# Shaping a nanobody against a phage connector protein

The target is a phage head-tail connector protein from Bacillaceae, possibly just one domain of it. The site is a mostly helical surface, with hydrophobic side chains bordered by charged ones and nearby loops. Every structure and binding effect described here is computed, not measured.

Target sequence: MEVQQVKDILTIKNDKHDVYLTAVLPLFEEKIKKRANNRFLNKDGTEELPVDLQHTLAKWIEWDMNTKAGLESRRMGDVSYNYDNEMPDFVKRDIAPHRKLRFV

Starting nanobody: QVQLVESGGGLVQAGGSLRLSCAASGFTISNAHGAWYRQAPGKEREWVAAISPDGSETKYADSVKGRFTISRDNAKNTVYLQMNSLKPEDTAVYYCYVVRRNDYWGQGTQVTVSA

Predicted structure:
């Protein structure tokens, strides 16, 4: 998924966030693929998220840009963070229908 | 004072290795995404690698995959770039980039790879 696709979904019309998006977009996409246990391979060997997960990824990035620092300030008196709590519930819910079975 | 300081650049022969460090002061990077960018003379700045806040996810530009490794030590408030099998084409100023809500850039460190 490309930076311009995220900007189109989020109606971002300037380049203000391009450095941020370039750095974080591949990381967020990889977390989705790992959680789904699914690379979403095309026949040519390229990886492509289905359209509903493209929108989910864009919304997750918007959430991260706007929420993360404020949330942590409000919670700093109560809670130890772990890595799994960084993926929002709406993202997990949207991934669930795409998950492939995995054998241990 | 909030700042990022890169170190570890220099002159190296092709095929050699360098390790870049990016130390943050004045803020904690454990909640921030880390990245490295580079800019060669006459070219636009390009993304090289990125790392998630907890270090669990890393991604690389195709031109450096298999040769470069991004890492972090949150206890030392530092992001690293291990550069192996260096090529003359890797010659550039390397910039550390750290972002949470605000973005921060280092001043850059020169890497020069001689043939």
């Amino acid at each position: 998924m490309e930076v311009q696709q995220v900007k189109d979904i989020l109606t971002i019309k300037n380049d203000k966030h391009d450095v941020y998006l370039t750095a974080v977009l591949p990381l967020f996409e990889e977390k989705i693929k790992k959680r789904a246990n699914n690379r979403f391979l095309n026949k040519d060997g390229t990886e492509e998220l289905p359209v509903d997960l493209q929108h989910t990824l864009a919304k997750w990035i918007e959430w991260d840009m706007n929420t993360k620092a404020g949330l942590e300030s409000r919670r700093m008196g109560d809670v130890s963070y772990n890595y799994d709590n960084e993926m929002p519930d709406f993202v997990k819910r949207d991934i669930a229908p795409h998950r492939k079975l995995r054998f241990v | 004072q909030v700042q990022l300081v890169e170190s570890g650049g220099g002159l190296v022969q092709a095929g050699g290795s360098l390790r870049l460090s990016c130390a943050a002061s004045g803020f904690t990077i454990s909640n921030a995404h880390g990245a490295w960018y580079r800019q060669a003379p006459g070219k636009e700045r390009e993304w090289v690698a990125a790392i998630s806040p907890d270090g669990s996810e890393t991604k690389y530009a195709d031109s450096v995959k298999g040769r470069f490794t991004i890492s972090r030590d949150n206890a030392k408030n530092t992001v690293y770039l291990q550069m192996n099998s260096l090529k003359p084409e890797d010659t550039a100023v390397y910039y550390c980039y750290v972002v949470r809500r605000n973005d921060y850039w280092g001043q850059g460190t020169q890497v020069t790879v001689s043939a």

Numbering runs sequentially along each chain, not by an antibody scheme. Changes always belong to the binder.

## The hydrophobic patch and the CDR loops

The first variant combines S30I and H33Y in CDR1, E57V in CDR2 and R101P in CDR3. Ser30 has no steady contact, His33 rests on target Val24 and Phe28, Glu57 meets target Leu27 and Lys31 and pairs with Lys34 near Glu30, and Arg101 grazes target Asn66. I'd call this set a predicted winner, and it becomes the running best. Tyr33 adds target Leu27, Ile30 packs against and backbone-bonds to target Tyr83, and Val57 covers target Leu27, Glu30 and Lys31. Better hydrophobic coverage and less repulsion may both contribute.

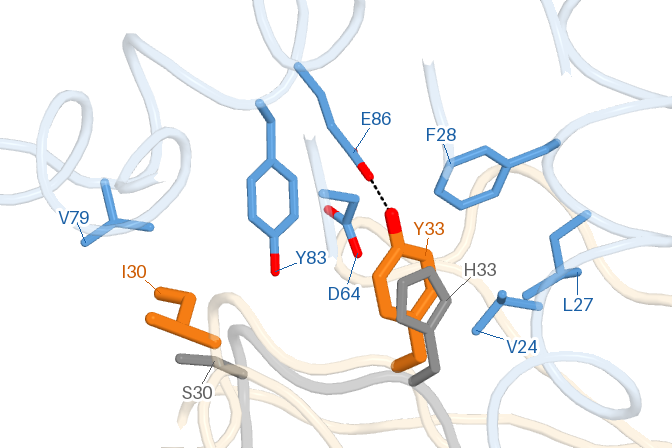
H33Y and S30I near target Val24, Leu27, Phe28 and Tyr83, with old side chains gray, new ones orange and target residues blue. Here and below, any dashes link polar atoms that lie close in one sampled model; the description keeps to bonds found in a majority of the models.

Next come I30R, A50F, P53K and V99W. Ile30 and Pro53 both contact target Tyr83, Ala50 sits against target Ala23 and Leu27, and Val99 against target Tyr20. Grafting these onto the running best greatly loosens its predicted grip. No reliable pose emerges; bulky rings replacing small interface residues may cause crowding.

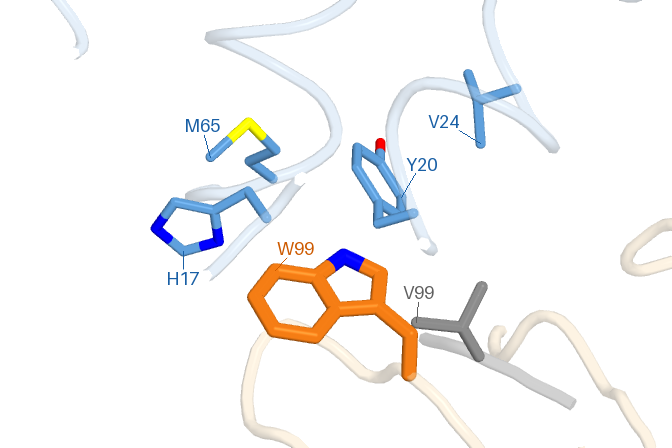
V99W near target His17, Tyr20, Val24 and Met65.

S52R replaces a CDR2 serine that only brushes target Leu27 and Lys31. The modeled complex suggests that it tightens binding, so it is carried forward. Arg52 packs against both residues, and binder Ser56 gains a hydrogen bond to Lys31. The longer side chain's reach apparently outweighs having two positive charges close together.

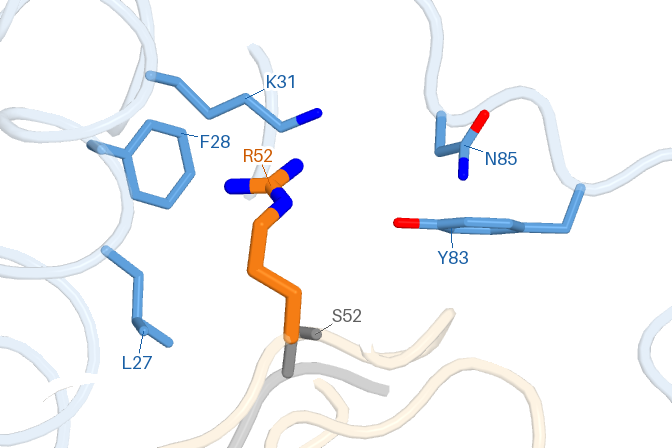
S52R near target Leu27, Phe28 and Lys31.

A32M and P101V follow. Ala32 makes no lasting contact, while Pro101 now lies against target Lys68 and Ala69. I'd call the pair a winner for predicted binding, and both are kept. Met32 makes no lasting contact either, and Val101 only skims target Met65 and Gly70. However, binder Arg100 now packs on target Asp64, while Arg52 stops packing on target Lys31. The benefit may be indirect, through loop shape.

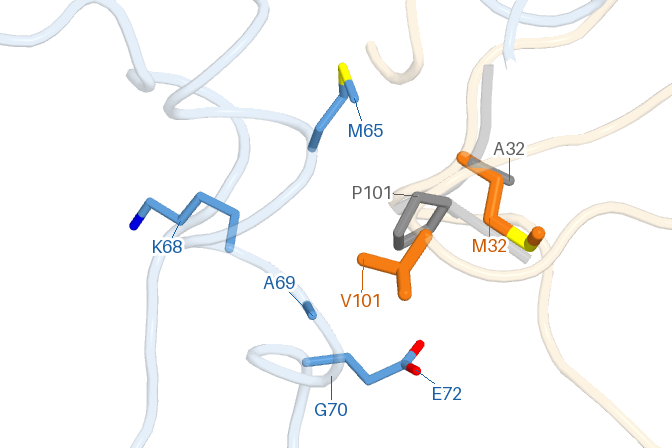
P101V and A32M, with target Met65, Lys68, Ala69 and Gly70.

## The acidic residues Asp64 and Glu30 of the target

I51L alters a residue at the fringe of target Leu27, and R100I removes an arginine salt-bridged to target Asp64. Adding both to the running best sharply weakens its computed grip. The complex cannot be placed with confidence. Losing the charge pair is a plausible cause, though I51L is not tested separately.

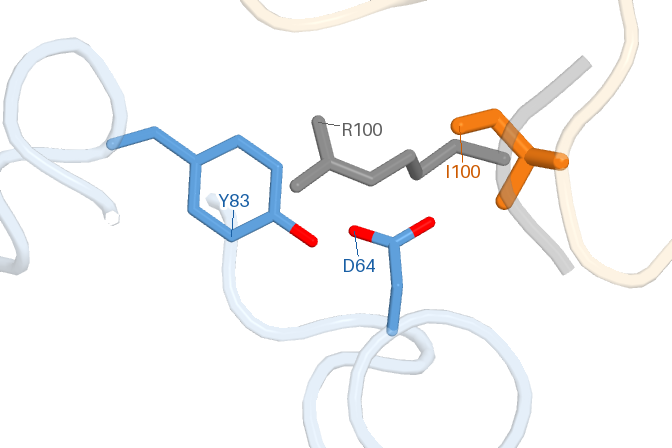
R100I near target Asp64 and Tyr83, laid onto the earlier design's pose.

Now take Y33H, V99I, R100N and V101R. Tyr33 covers target Val24, Leu27 and Phe28 and by now hydrogen-bonds to Asp64, Arg100's partner. Val99 meets target Tyr20, and Val101 skims target Met65 and Gly70. The modeled complex suggests much looser binding. His33 keeps only Val24 and Phe28, Ile99 retains Tyr20, and Asn100 shifts to target Lys68. Arg101 gains a salt bridge to target Glu72, which apparently cannot compensate for losing both links to Asp64.

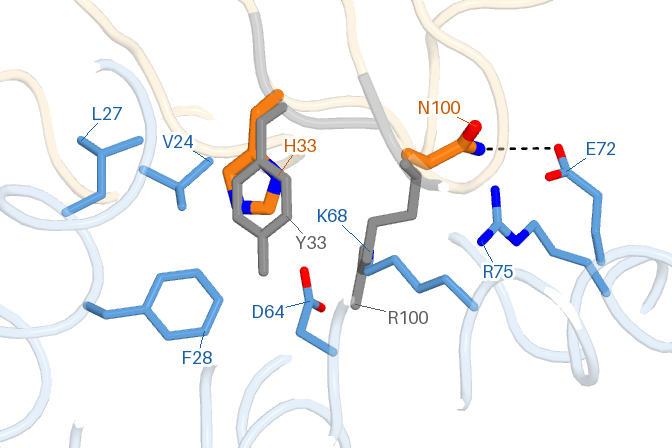
Y33H and R100N near target Val24, Leu27, Phe28, Asp64 and Lys68.

K59M changes a CDR2 lysine that lies across target Pro26 and Leu27 and pairs with Glu30, close to Arg39. I'd call it a heavy loser in the prediction. This single change leaves no dependable pose. Methionine keeps a long, flexible chain but lacks the charge, suggesting that the Glu30 salt bridge matters.

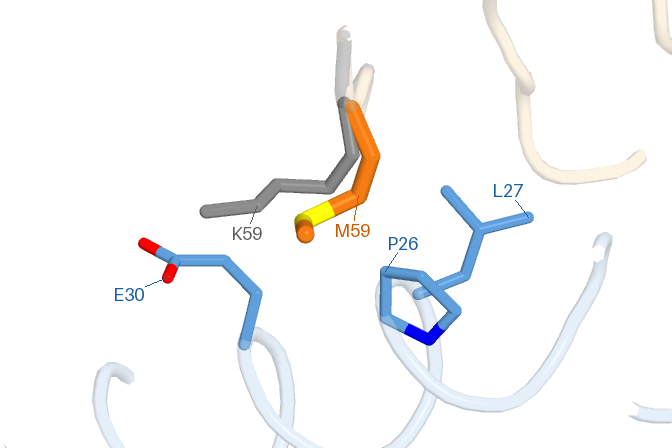
K59M near target Pro26, Leu27 and Glu30, laid onto the earlier design's pose.

## The helical face and its rim

The next variant carries R52P, K59R, Y97E and V101L. Arg52 contacts target Leu27, Lys59 pairs with target Glu30, and Val101 is peripheral. Tyr97 packs on target Val19, Tyr20 and Ala23 and hydrogen-bonds to Tyr20's backbone. Grafting these in severely loosens the expected grip. The pose is uncertain; glutamate on a hydrophobic patch and proline distorting CDR2 are both suspects.

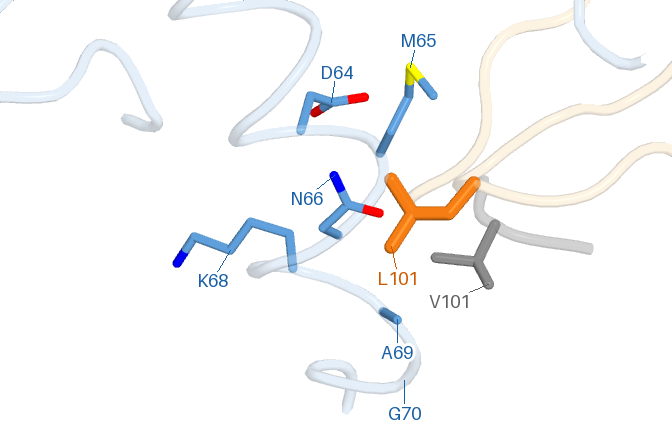
V101L near target Met65, Lys68, Ala69 and Gly70, laid onto the earlier design's pose.

Consider N31G, D54I, V57D and R100K. Asn31 grazes target Asp84, Asp54 has no steady partner, Val57 packs on target Leu27 and Glu30, and Arg100 pairs with target Asp64. The modeled complex suggests far weaker binding. Lys100 keeps that salt bridge, Ile54 reaches Asp84, and Asp57 pairs with target Lys31. Yet position 57's packing disappears, as do Ser56's bond to Lys31 and Tyr97's packing on target Tyr20. The new contacts seem a poor trade.

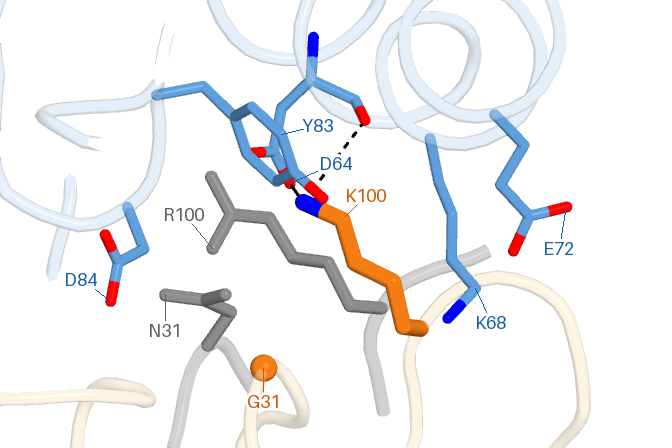
R100K and N31G near target Asp64, Lys68, Tyr83 and Asp84.

Y97H and R100K alter the CDR3 contacts with the target's Val19, Tyr20 and Ala23 patch and with its Asp64. I'd call them a major predicted loser. No trustworthy pose results. Lysine can reach Asp64, as just seen, so the smaller, more polar histidine may be responsible, but neither change is isolated.

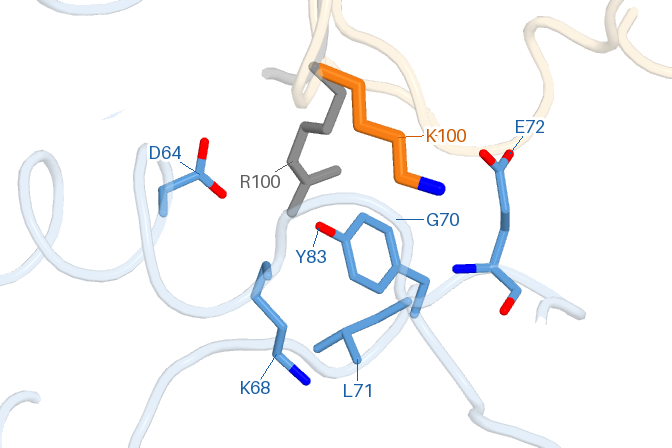
R100K near target Asp64, Lys68 and Tyr83, laid onto the earlier design's pose.

R52S restores the original serine where arginine rests on target Leu27, near Lys31. Putting it into the running best loosens the predicted grip. Ser52 hardly reaches either residue, and the hydrogen bonds from binder Ser56 and Tyr97 vanish, despite new bonds to target Asn85. This supports the inference that arginine's length helps seat the binder.

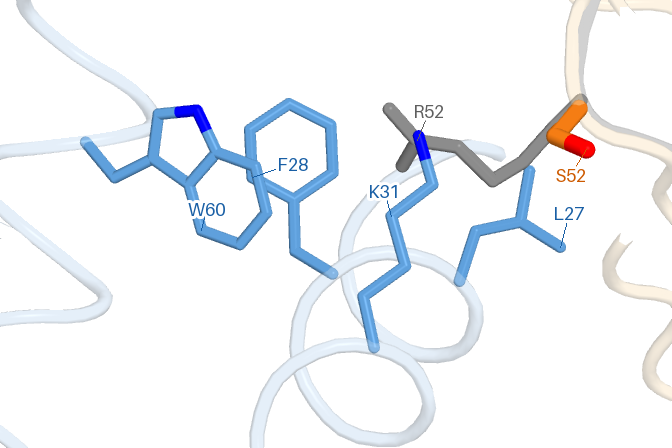
R52S near target Leu27, Phe28, Lys31 and Trp60.

D54S, V99I, R100N and V101G come next. Asp54 lacks a steady contact, Val99 meets target Tyr20, Arg100 pairs with target Asp64, and Val101 lightly touches target Met65 and Gly70. The modeled complex suggests a large loss of binding. The placement is unreliable. Asparagine cannot form the salt bridge, and glycine may make CDR3 too flexible.

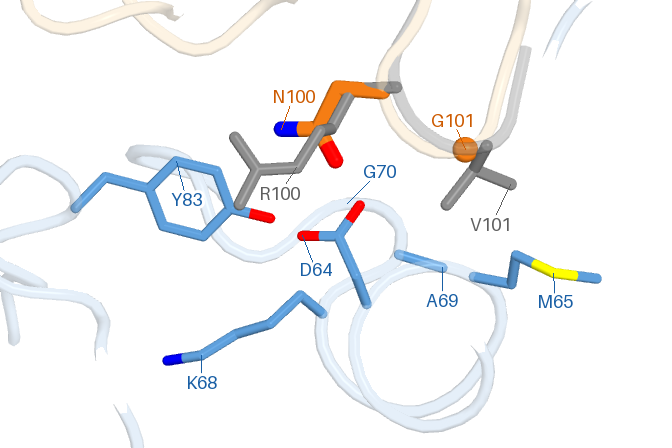
R100N and V101G near target Asp64, Met65 and Gly70, laid onto the earlier design's pose.

## Around Leu27 of the target

Here the changes are Y33K, T58L, K59Y and V99A. Tyr33 spans the target's hydrophobic patch and Asp64, Thr58 brushes target Leu27, Lys59 pairs with target Glu30, and Val99 touches target Tyr20. I'd call this a loser by a wide computed margin. Without a credible pose, I can only infer that removing an aromatic ring, a charge pair and some packing costs too much.

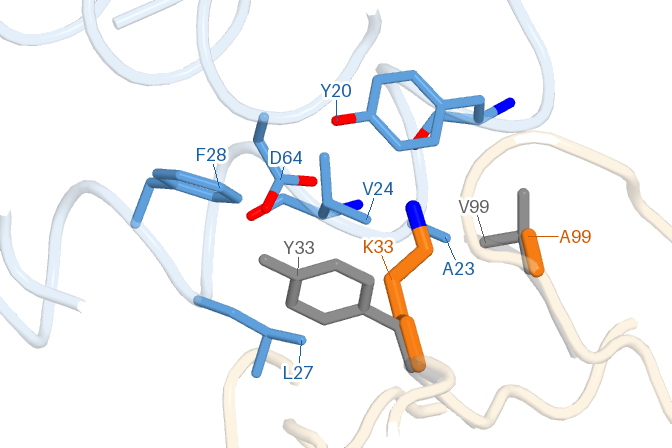
Y33K and V99A near target Tyr20, Val24, Leu27 and Phe28, laid onto the earlier design's pose.

Another variant joins Y33K, A50P, K59R and Y97E. Tyr33, Ala50 and Lys59 all contact target Leu27, while Tyr97 covers target Val19, Tyr20 and Ala23. Grafting these on drastically loosens the modeled grip. No convincing pose forms, possibly because two charges replace rings on largely nonpolar surface.

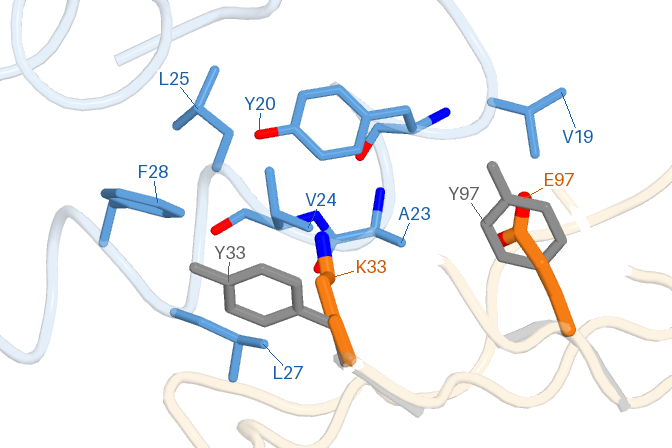
Y33K and Y97E near target Val19, Tyr20, Val24 and Phe28, laid onto the earlier design's pose.

Y33Q and K59R replace the residues bonded to target Asp64 and Glu30, respectively. The modeled complex suggests much poorer binding, with no settled pose. Glutamine can hydrogen-bond but lacks tyrosine's broad face; arginine keeps the charge but changes its geometry. Either could explain the loss.

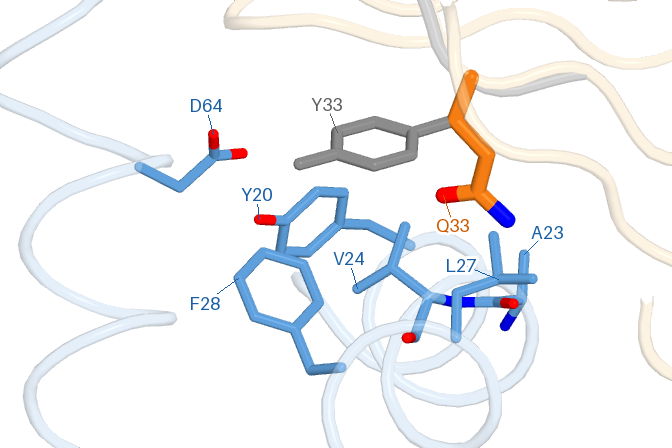
Y33Q near target Val24, Leu27, Phe28 and Asp64, laid onto the earlier design's pose.

Take R52K, T58S, K59N and Y97E. Arg52 and, faintly, Thr58 touch target Leu27, Lys59 pairs with target Glu30, and Tyr97 bonds to target Tyr20's backbone. I'd call the combination a severe predicted loser. Its pose is again unresolved. The first two changes are conservative, so suspicion falls on the lost charge at 59 and ring at 97.

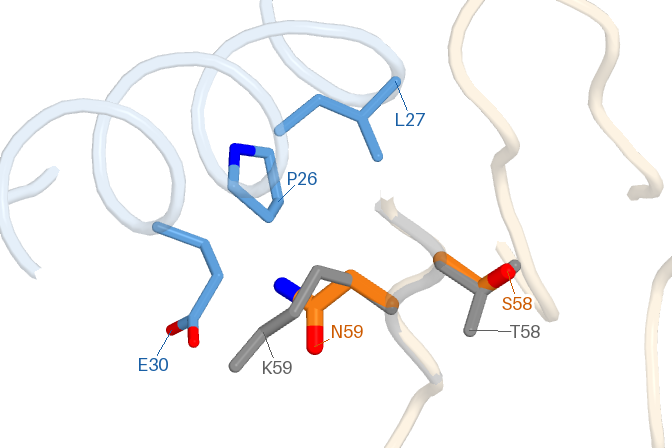
K59N and T58S near target Pro26, Leu27 and Glu30, laid onto the earlier design's pose.

## What this target wants

The best design carries S30I, A32M, H33Y, S52R, E57V and R101V, the last by way of proline. It is predicted to bind far better than the start, with a confidently modeled interface.

Final nanobody: QVQLVESGGGLVQAGGSLRLSCAASGFTIINMYGAWYRQAPGKEREWVAAIRPDGSVTKYADSVKGRFTISRDNAKNTVYLQMNSLKPEDTAVYYCYVVRVNDYWGQGTQVTVSA

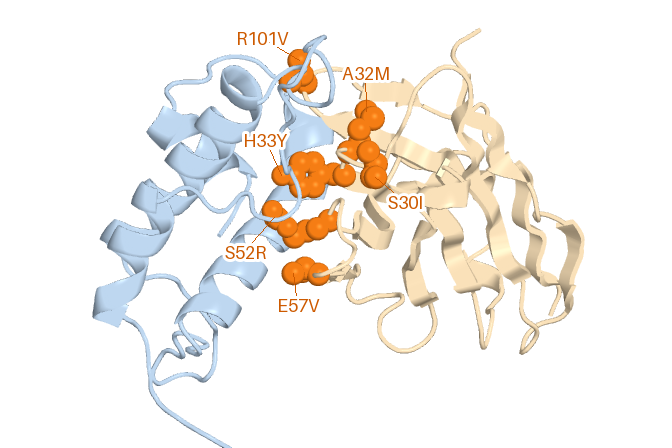
The final complex, with the target pale blue, the binder pale orange and side chains differing from the start as orange spheres.

The predictions favor hydrophobic coverage of the helical face. Binder Tyr33 covers target Val24, Leu27 and Phe28, while Tyr97 covers Val19, Tyr20 and Ala23. Compact Ala50, Val57 and Val99 fill in around them. Framework Tyr37, Trp47 and Trp105 also contribute contacts, but were never varied.

At the edges, the predictions favor Lys59 facing target Glu30, Arg100 facing target Asp64, and a long arginine at 52 over target Leu27. Only positions 52 and 59 were tested alone, so the other preferences are more tentative. Avoid removing those positive charges, replacing the tyrosines with smaller or charged residues, putting large rings at 50 and 99, or trading central packing for salt bridges at the rim.